Researcher: The target is the ribosomal protein S18 acetylase RimI from Fontibacillus: MDNYLDQISCEAGLFQIRQANSNDFDLIRSLLIEAASWMGTLSFQQWKPEQFTVEEVQSYFNSRDIYILCSNHEAVGMCTIQDDDPGYWGHLNEPGYSYLHRLTLRTSYRGKNLSKEIIYWAARRSKEQNRKGLRLDTAAQNDKLNSLYQKLGFEPKGKGQKGDRHYVLYEMNSKLYNQL

The starting binder is a nanobody, numbered sequentially along its chain: QVQLQESGGGTVQPGGSLKLSCSAAPEFTLSTYTVGWFRQAPGQEREFVAGIRPGNDNTYYADSVKGRFTISRDNAMNAVYLQMNSVKAEDTAVYYCAAKPGGSFDTKEAYYQYWGQGTQVTVSS

In silico complex, binder last:
């Protein structure tokens, strides 16, 4: 039986959010591989399907909270939230923040402002957890996501490099976070 | 429905040691949960003490106990332990173990879904 934590009601429809458990392993891995495969049809591929090994996805269950967005009992998207992120944030990593990763939606649910609703839900949940704020990052060359996050009220906090990937670190504006 | 049970509480002298255990029924697999120890002294709110993520190596401690307490888990025994060393009078409290789904640590008790009934630790001369 699915224990839904919350729901999102928006122009795109009515959605429920539940937390993944170990029985959702194959579902979570399939969502990530689907998203990576879709990215391979674009001019810029942030994720590759082969990066989502069994070991990689198991590490998400070990160190993150994994959330599944559902419509009519079917998974349509996911994200992860973790309580630290030293790999991307390095010396800026700070206890007490939420770090959002792996936000993805199935193809038919993209382009409907649903990502905004998930990000704002993640902020509200983080506030309920008494977290100081919500953080995320994106590739520095992804102009659309960088612009989107700034429009959603995120402020750049720094830049980093992991291998040959350059990225921008973002934190939600504290006034907006406290008002949500 | 209570699925966690604490044991190992008792009276201990200042500077002494005590080991608390948190166990669960076989149908409740602790290895997939983040487990936290909380404590409540008389007249105080319950406070976070220590936590352990799935996978055993990821532990987290309140500043007041860091270096003195060690949390560990034994997945074969379906148990989590709190080794309390160099105890002080301010460690006197009822100690609770609690579990939440997922791998993030959370120090706020509201996010833990499953709780034991508590075990008393008293530090006295």
């Amino acid at each position: 039986m699915d224990n839904y934590l919350d729901q999102i009601s928006c122009e795109a429809g009515l959605f429920q959010i539940r937390q993944a458990n170990s029985n959702d392993f194959d579902l979570i891995r399939s969502l990530l591989i689907e998203a990576a495969s879709w990215m391979g049809t674009l001019s810029f591929q942030q994720w590759k399907p082969e990066q989502f090994t069994v070991e990689e996805v198991q590490s998400y269950f070990n160190s993150r909270d994994i959330y599944i967005l559902c419509s009519n009992h079917e998974a349509v998207g996911m994200c992860t939230i973790q309580d630290d992120d030293p790999g991307y944030w390095g010396h800026l990593n700070e206890p007490g923040y939420s770090y959002l990763h792996r936000l993805t939606l199935r193809t038919s649910y993209r382009g409907k402002n649903l990502s905004k609703e998930i990000i704002y839900w993640a902020a509200r949940r983080s506030k309920e957890q008494n977290r100081k704020g919500l953080r995320l990052d994106t590739a520095a060359q992804n102009d659309k996501l960088n612009s989107l996050y700034q429009k959603l009220g995120f402020e750049p906090k720094g830049k980093g490099q992991k291998g040959d990937r350059h990225y921008v670190l973002y934190e939600m504006n504290s006034k907006l976070y406290n008002q949500l | 429905q209570v699925q966690l049970q604490e044991s190992g509480g008792g009276t201990v002298q200042p500077g002494g040691s005590l080991k608390l255990s948190c166990s669960a029924a076989p149908e409740f697999t602790l290895s997939t949960y983040t487990v936290g120890w909380f404590r409540q002294a008389p007249g105080q709110e319950r406070e976070f003490v220590a936590g352990i993520r799935p996978g055993n190596d990821n532990t987290y401690y309140a500043d007041s106990v860091k270096g003195r307490f060690t949390i560990s888990r034994d997945n074969a025994m379906n148990a989590v332990y709190l080794q309390m060393n160099s105890v002080k009078a301010e460690d006197t409290a009822v100690y609770y173990c609690a579990a939440k789904p997922g791998g993030s640590f959370d120090t706020k008790e509201a996010y833990y879904q499953y709780w034991g009934q508590g075990t008393q630790v008293t530090v006295s001369s």

Modeller: All structures and changes in binding here are computed predictions, with no measurement to confirm them.

Researcher: The starting nanobody is the first template. What does R53N, in CDR2, do to it?

Modeller: The modelled interaction gets much weaker. The binder's R53 forms a salt bridge with D83 in a target loop, and with asparagine there is no reliable placement of the nanobody. A shorter, neutral side chain probably lacks the reach and charge to serve that acidic spot.

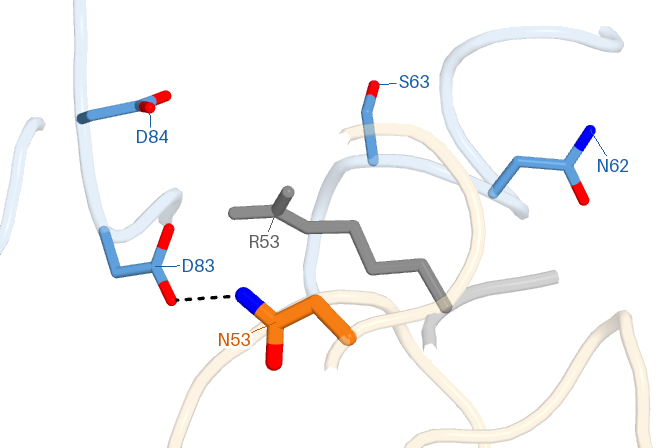
Close-up of R53N near target N62, S63, D83 and D84, with the old side chain gray, the new one orange and target residues blue. Each close-up shows one of several predicted models, with close polar atoms joined by dashes; only those that persist from model to model count as bonds in the text.

Researcher: How about G102T, in CDR3?

Modeller: It underperforms badly in silico. The binder's G102 only grazes target Q19, R64 and D65, yet threonine leaves the pose uncertain. Glycine may be there for its small size or for the backbone shapes it allows.

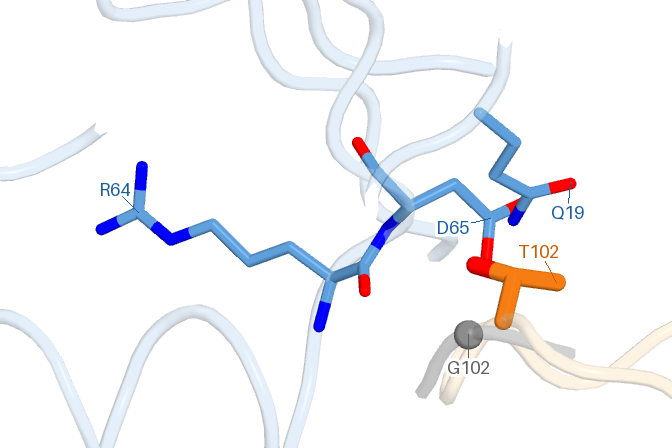
Close-up of G102T with target Q19, R64 and D65.

Researcher: And Y111K, later in CDR3?

Modeller: That gives a far weaker modelled interaction. The binder's tyrosine rests against Q129 on a target helix, whereas the lysine variant has no dependable pose. A flexible, charged chain is probably a poor substitute for the broad ring.

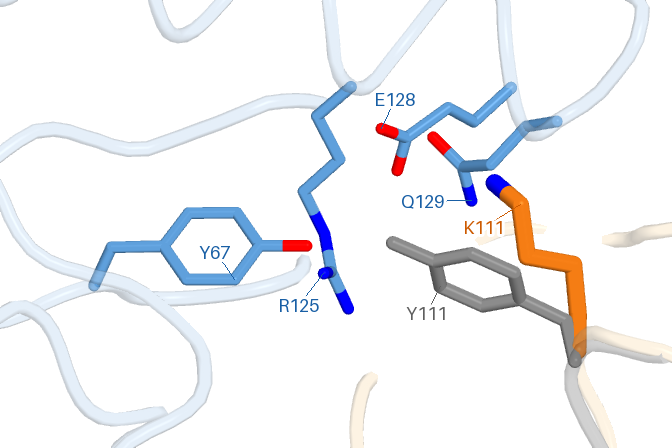
Close-up of Y111K with target Y67, R125, E128 and Q129.

Researcher: What happens with T32I, in CDR1?

Modeller: In silico it falls far below the template. The binder's T32 just brushes S22 in a target loop, and with isoleucine the complex cannot be placed with confidence. Extra bulk or the lost hydroxyl could matter, but so light a contact doesn't explain the drop.

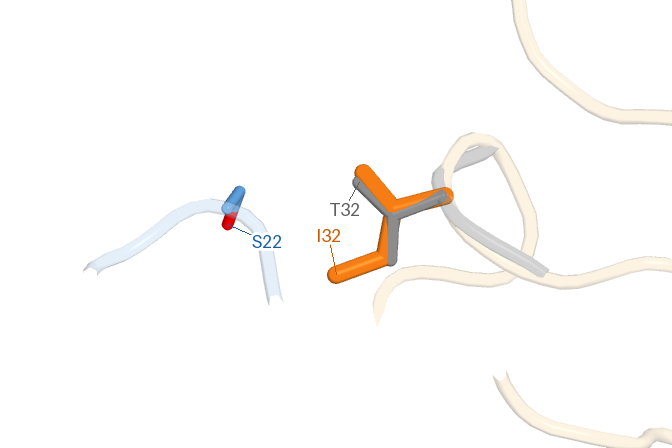
Close-up of T32I with target S22.

Researcher: What if binder position 111 becomes acidic, with Y111D?

Modeller: The modelled interaction weakens sharply. Aspartate replaces the ring lying against target Q129, and no trustworthy pose emerges. Since both charges fare poorly here, the likely issue is the loss of tyrosine's large, neutral surface.

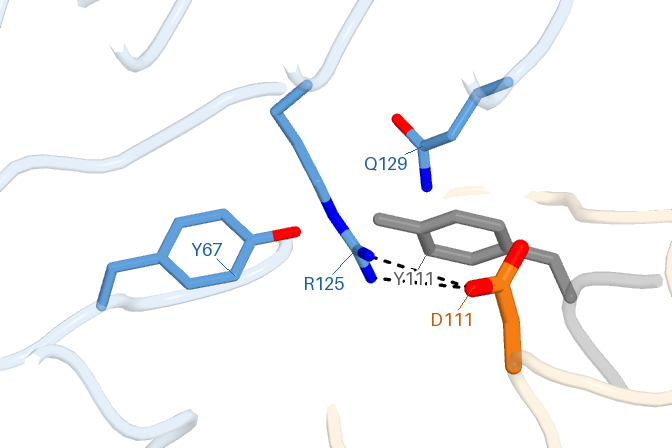
Close-up of Y111D with target Y67, R125 and Q129.

Researcher: How do D106E and K108Q do together in CDR3?

Modeller: The pair outperforms the template in silico. The binder's D106 has a salt bridge with target R131, which E106 gives up, only skimming target Q129. Binder position 108 goes from a lysine in faint contact with target Q129 and N130 to a glutamine that hydrogen-bonds to the Q129 backbone. The binder's T32 also settles against target S22. The new contacts may outweigh the lost bridge, though neither substitution can take the credit alone. Both go into the template.

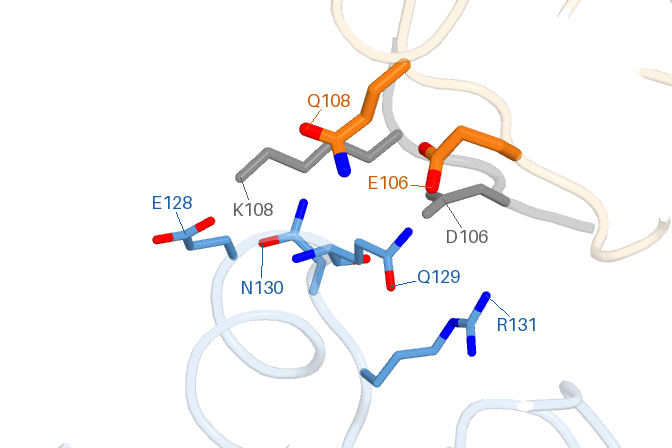
Close-up of D106E and K108Q with target E128, Q129, N130 and R131.

Researcher: What does G103S do to that template?

Modeller: It makes the modelled interaction much weaker. The binder's G103, in CDR3, hydrogen-bonds main chain to main chain with target F61 and R64, and serine yields no convincing pose. Such a close approach probably leaves little room for even a small side chain.

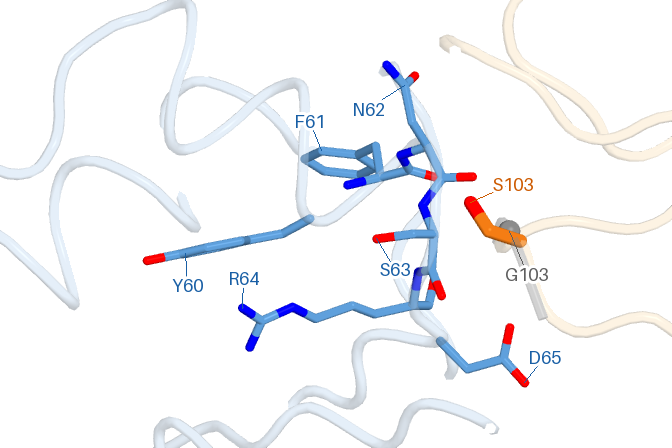
Close-up of G103S with target F61, N62, S63, R64 and D65.

Researcher: And its neighbour, with S104D?

Modeller: This one underperforms by a wide margin in silico. The binder's S104 uses both backbone and side chain to hydrogen-bond with D65 on a target strand. With aspartate the binding mode is unresolved, plausibly because a hydroxyl donor has become a negative charge facing another.

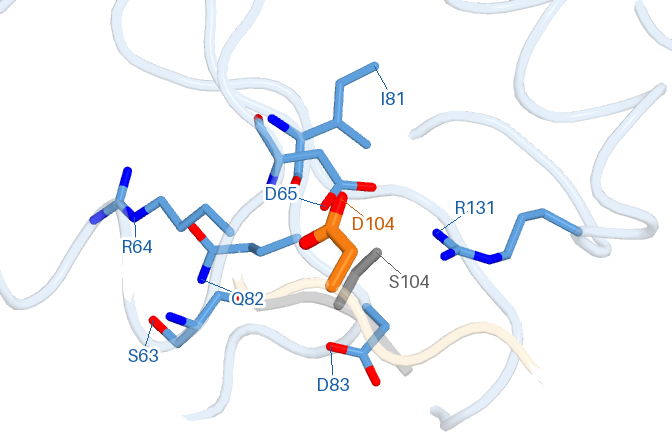
Close-up of S104D with target R64, D65, D83 and R131.

Researcher: What comes of F105R, also in CDR3?

Modeller: The modelled interaction gets stronger. In this template the binder's F105 makes only glancing contact with target D83 and R131. Arginine lies against target D83, hydrogen-bonds to it through the backbone, and forms salt bridges with D83 and D84. A long, positive side chain appears to suit this acidic loop. Meanwhile the binder's R53 trades its bridge to target D83 for a hydrogen bond to the target's S63 backbone. R105 is carried forward.

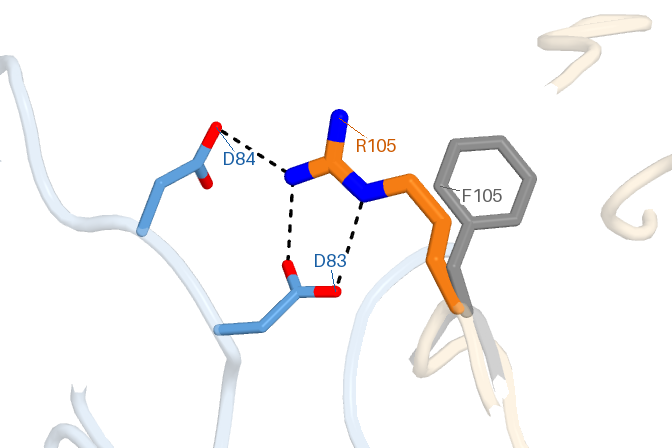
Close-up of F105R with target D83 and D84.

Researcher: How about Y33N in CDR1 combined with G103R?

Modeller: Together they underperform heavily in silico. The binder's Y33 has marginal contact with target N21, while its G103 hydrogen-bonds to the target's R64 backbone and to D65. The variant has no reliable pose. Crowding at binder position 103 would fit the serine result, but Y33N may contribute too.

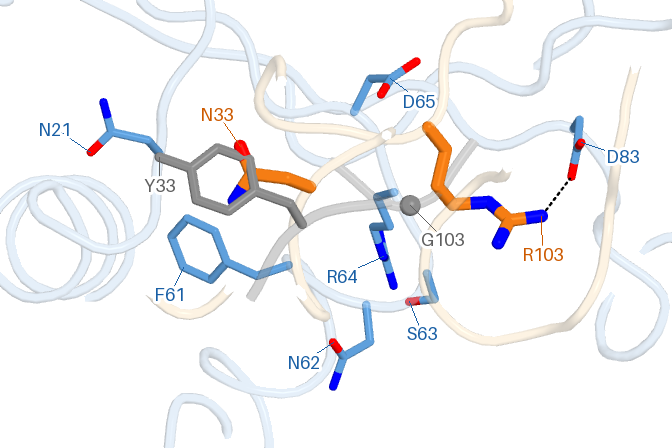
Close-up of Y33N and G103R with target N21, F61, R64 and D65.

Researcher: What do R105N and Q108H do as a pair?

Modeller: The modelled interaction becomes far weaker. The binder's R105 bridges to target D83 and D84, and its Q108 here hydrogen-bonds to the backbone of target E128 and Q129. With both replaced, the placement is uncertain. Asparagine lacks the charge and histidine may not reproduce glutamine's geometry, but their effects can't be separated.

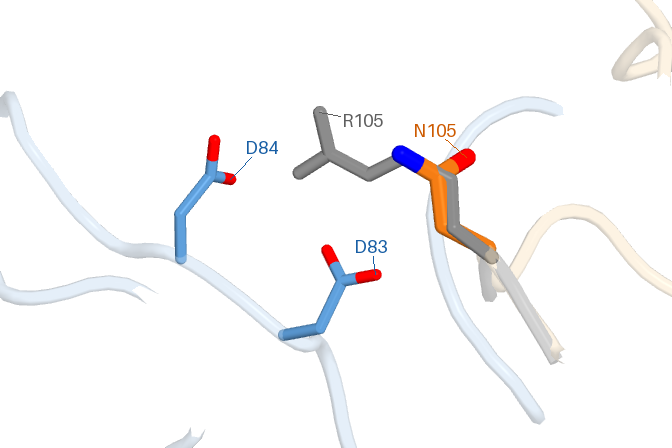
Close-up of R105N with target D83 and D84.

Researcher: And G102E with Y111Q?

Modeller: That variant trails the template by a long way in silico. The binder's G102 sits lightly against target Q19, F61, R64 and D65, and its Y111 now leans on target R125 and Q129. No credible pose remains after the substitutions. Glutamate could crowd or repel target D65, and glutamine lacks the ring. Both positions have fared poorly when changed alone, so either could be responsible.

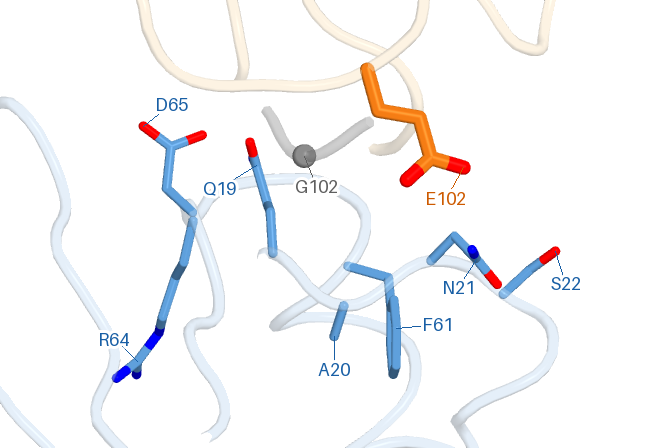
Close-up of G102E with target Q19, F61, R64 and D65.

Researcher: What about leucines in CDR3, with G103L and R105L?

Modeller: They weaken the modelled interaction greatly. The template holds target R64 and D65 through the G103 backbone, and target D83 and D84 through R105, but the variant's pose is undetermined. Added bulk at binder position 103 and lost charge at 105 are both plausible causes.

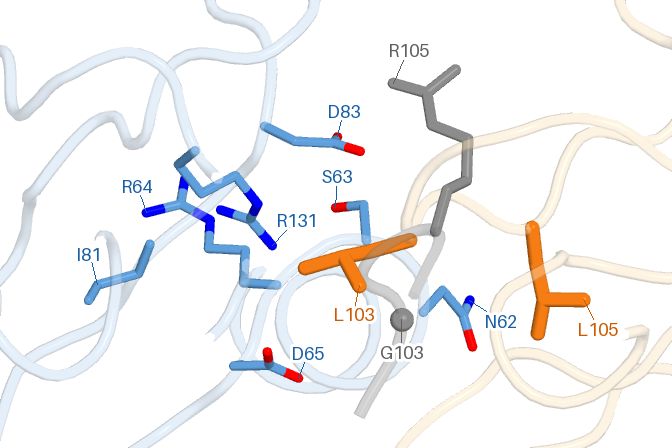
Close-up of G103L and R105L with target R64, D65 and D83.

Researcher: Back in CDR2, how does R53A fare?

Modeller: It underperforms in silico. The binder's R53 nestles against target S63 and hydrogen-bonds to its backbone, while alanine merely grazes target N62. The binder also loses P101's contact with target N21 and G103's hydrogen bond to target D65, so the long arginine may help seat CDR3. The drop is milder than with R53N, perhaps because R105 now holds the acidic loop, though different templates make that comparison uncertain.

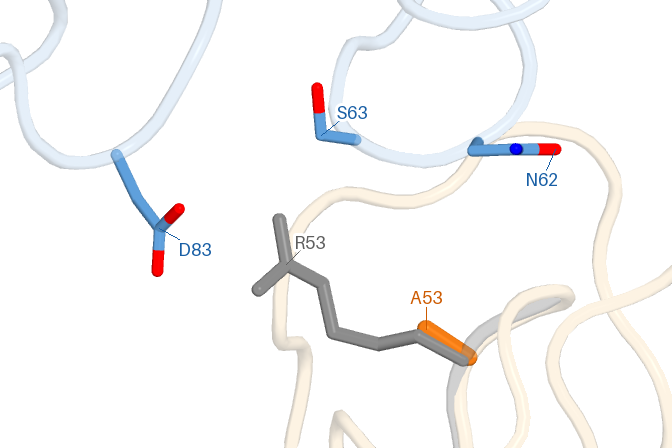
Close-up of R53A with target N62, S63 and D83.

Researcher: What is the result of Y33S with G103H?

Modeller: A much weaker modelled interaction. The binder's Y33 is only just in touch with target N21, and its G103 supplies backbone hydrogen bonds to target R64 and D65. Serine and histidine in their place give no dependable pose. A ring at binder position 103 probably doesn't fit, while the effect of Y33S alone is unknown.

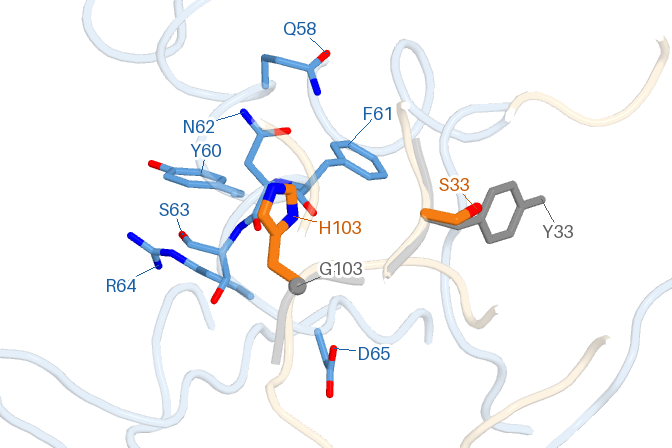
Close-up of Y33S and G103H with target F61, N62, R64 and D65.

Researcher: And P101L, in CDR3?

Modeller: It outperforms the template in silico. Like the proline, the binder's L101 lies against target Q19 and N21 and makes a backbone hydrogen bond to Q19. These unchanged contacts don't explain the gain, although leucine may fill the space better or let the loop relax. L101 joins the template.

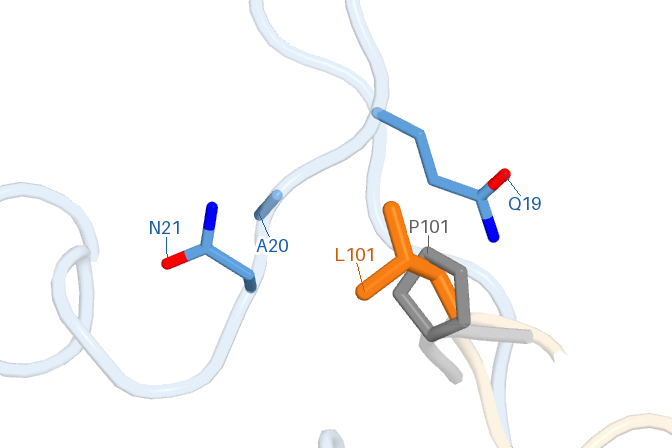
Close-up of P101L with target Q19, A20 and N21.

Researcher: Which design comes out best overall?

Modeller: The one carrying P101L, F105R, D106E and K108Q, which far outperforms the starting nanobody in silico and has a confidently predicted interface. Its sequence is: QVQLQESGGGTVQPGGSLKLSCSAAPEFTLSTYTVGWFRQAPGQEREFVAGIRPGNDNTYYADSVKGRFTISRDNAMNAVYLQMNSVKAEDTAVYYCAAKLGGSRETQEAYYQYWGQGTQVTVSS

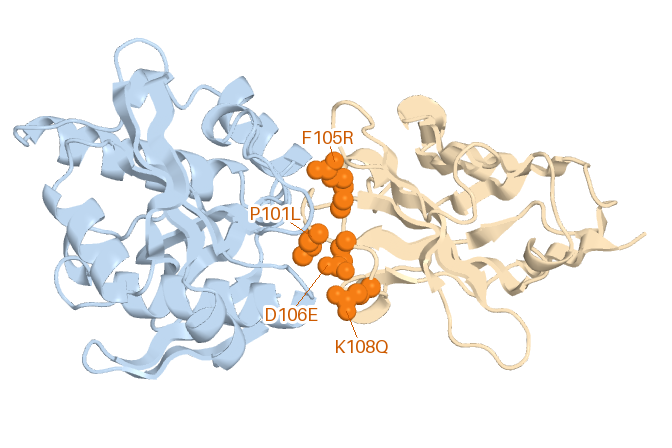
The whole final complex, with the target pale blue, the binder pale orange and side chains that differ from the start as orange spheres.

Researcher: So what does this target want from a binder?

Modeller: The predictions favor a CDR3 whose backbone runs close to target R64 and D65, with glycine at binder positions 102 and 103. Target D65 takes a salt bridge from the binder's K100, which no trial changes, and hydrogen bonds from its G103 and S104.

They also favor long, positive side chains facing the acidic loop. In the final model the binder's R105 pairs with target D83 and D84, and its R53 reaches both target S63 and, once more, D83.

Around the target's R125 to N130, the preferred binder residues are neutral. Y111 lies against target R125 and Q129 and hydrogen-bonds to the E128 backbone, while Q108, favored in combination with E106, hydrogen-bonds to the target's Q129 backbone and N130. Elsewhere, leucine at binder position 101 suits target Q19 and N21, the binder's T32 meets target S22, and its untested P54 meets target N62.

The predictions argue against side chains at binder positions 102 and 103, an acid at 104, short residues at 53, isoleucine at 32, and trading the ring at 111 for a charge.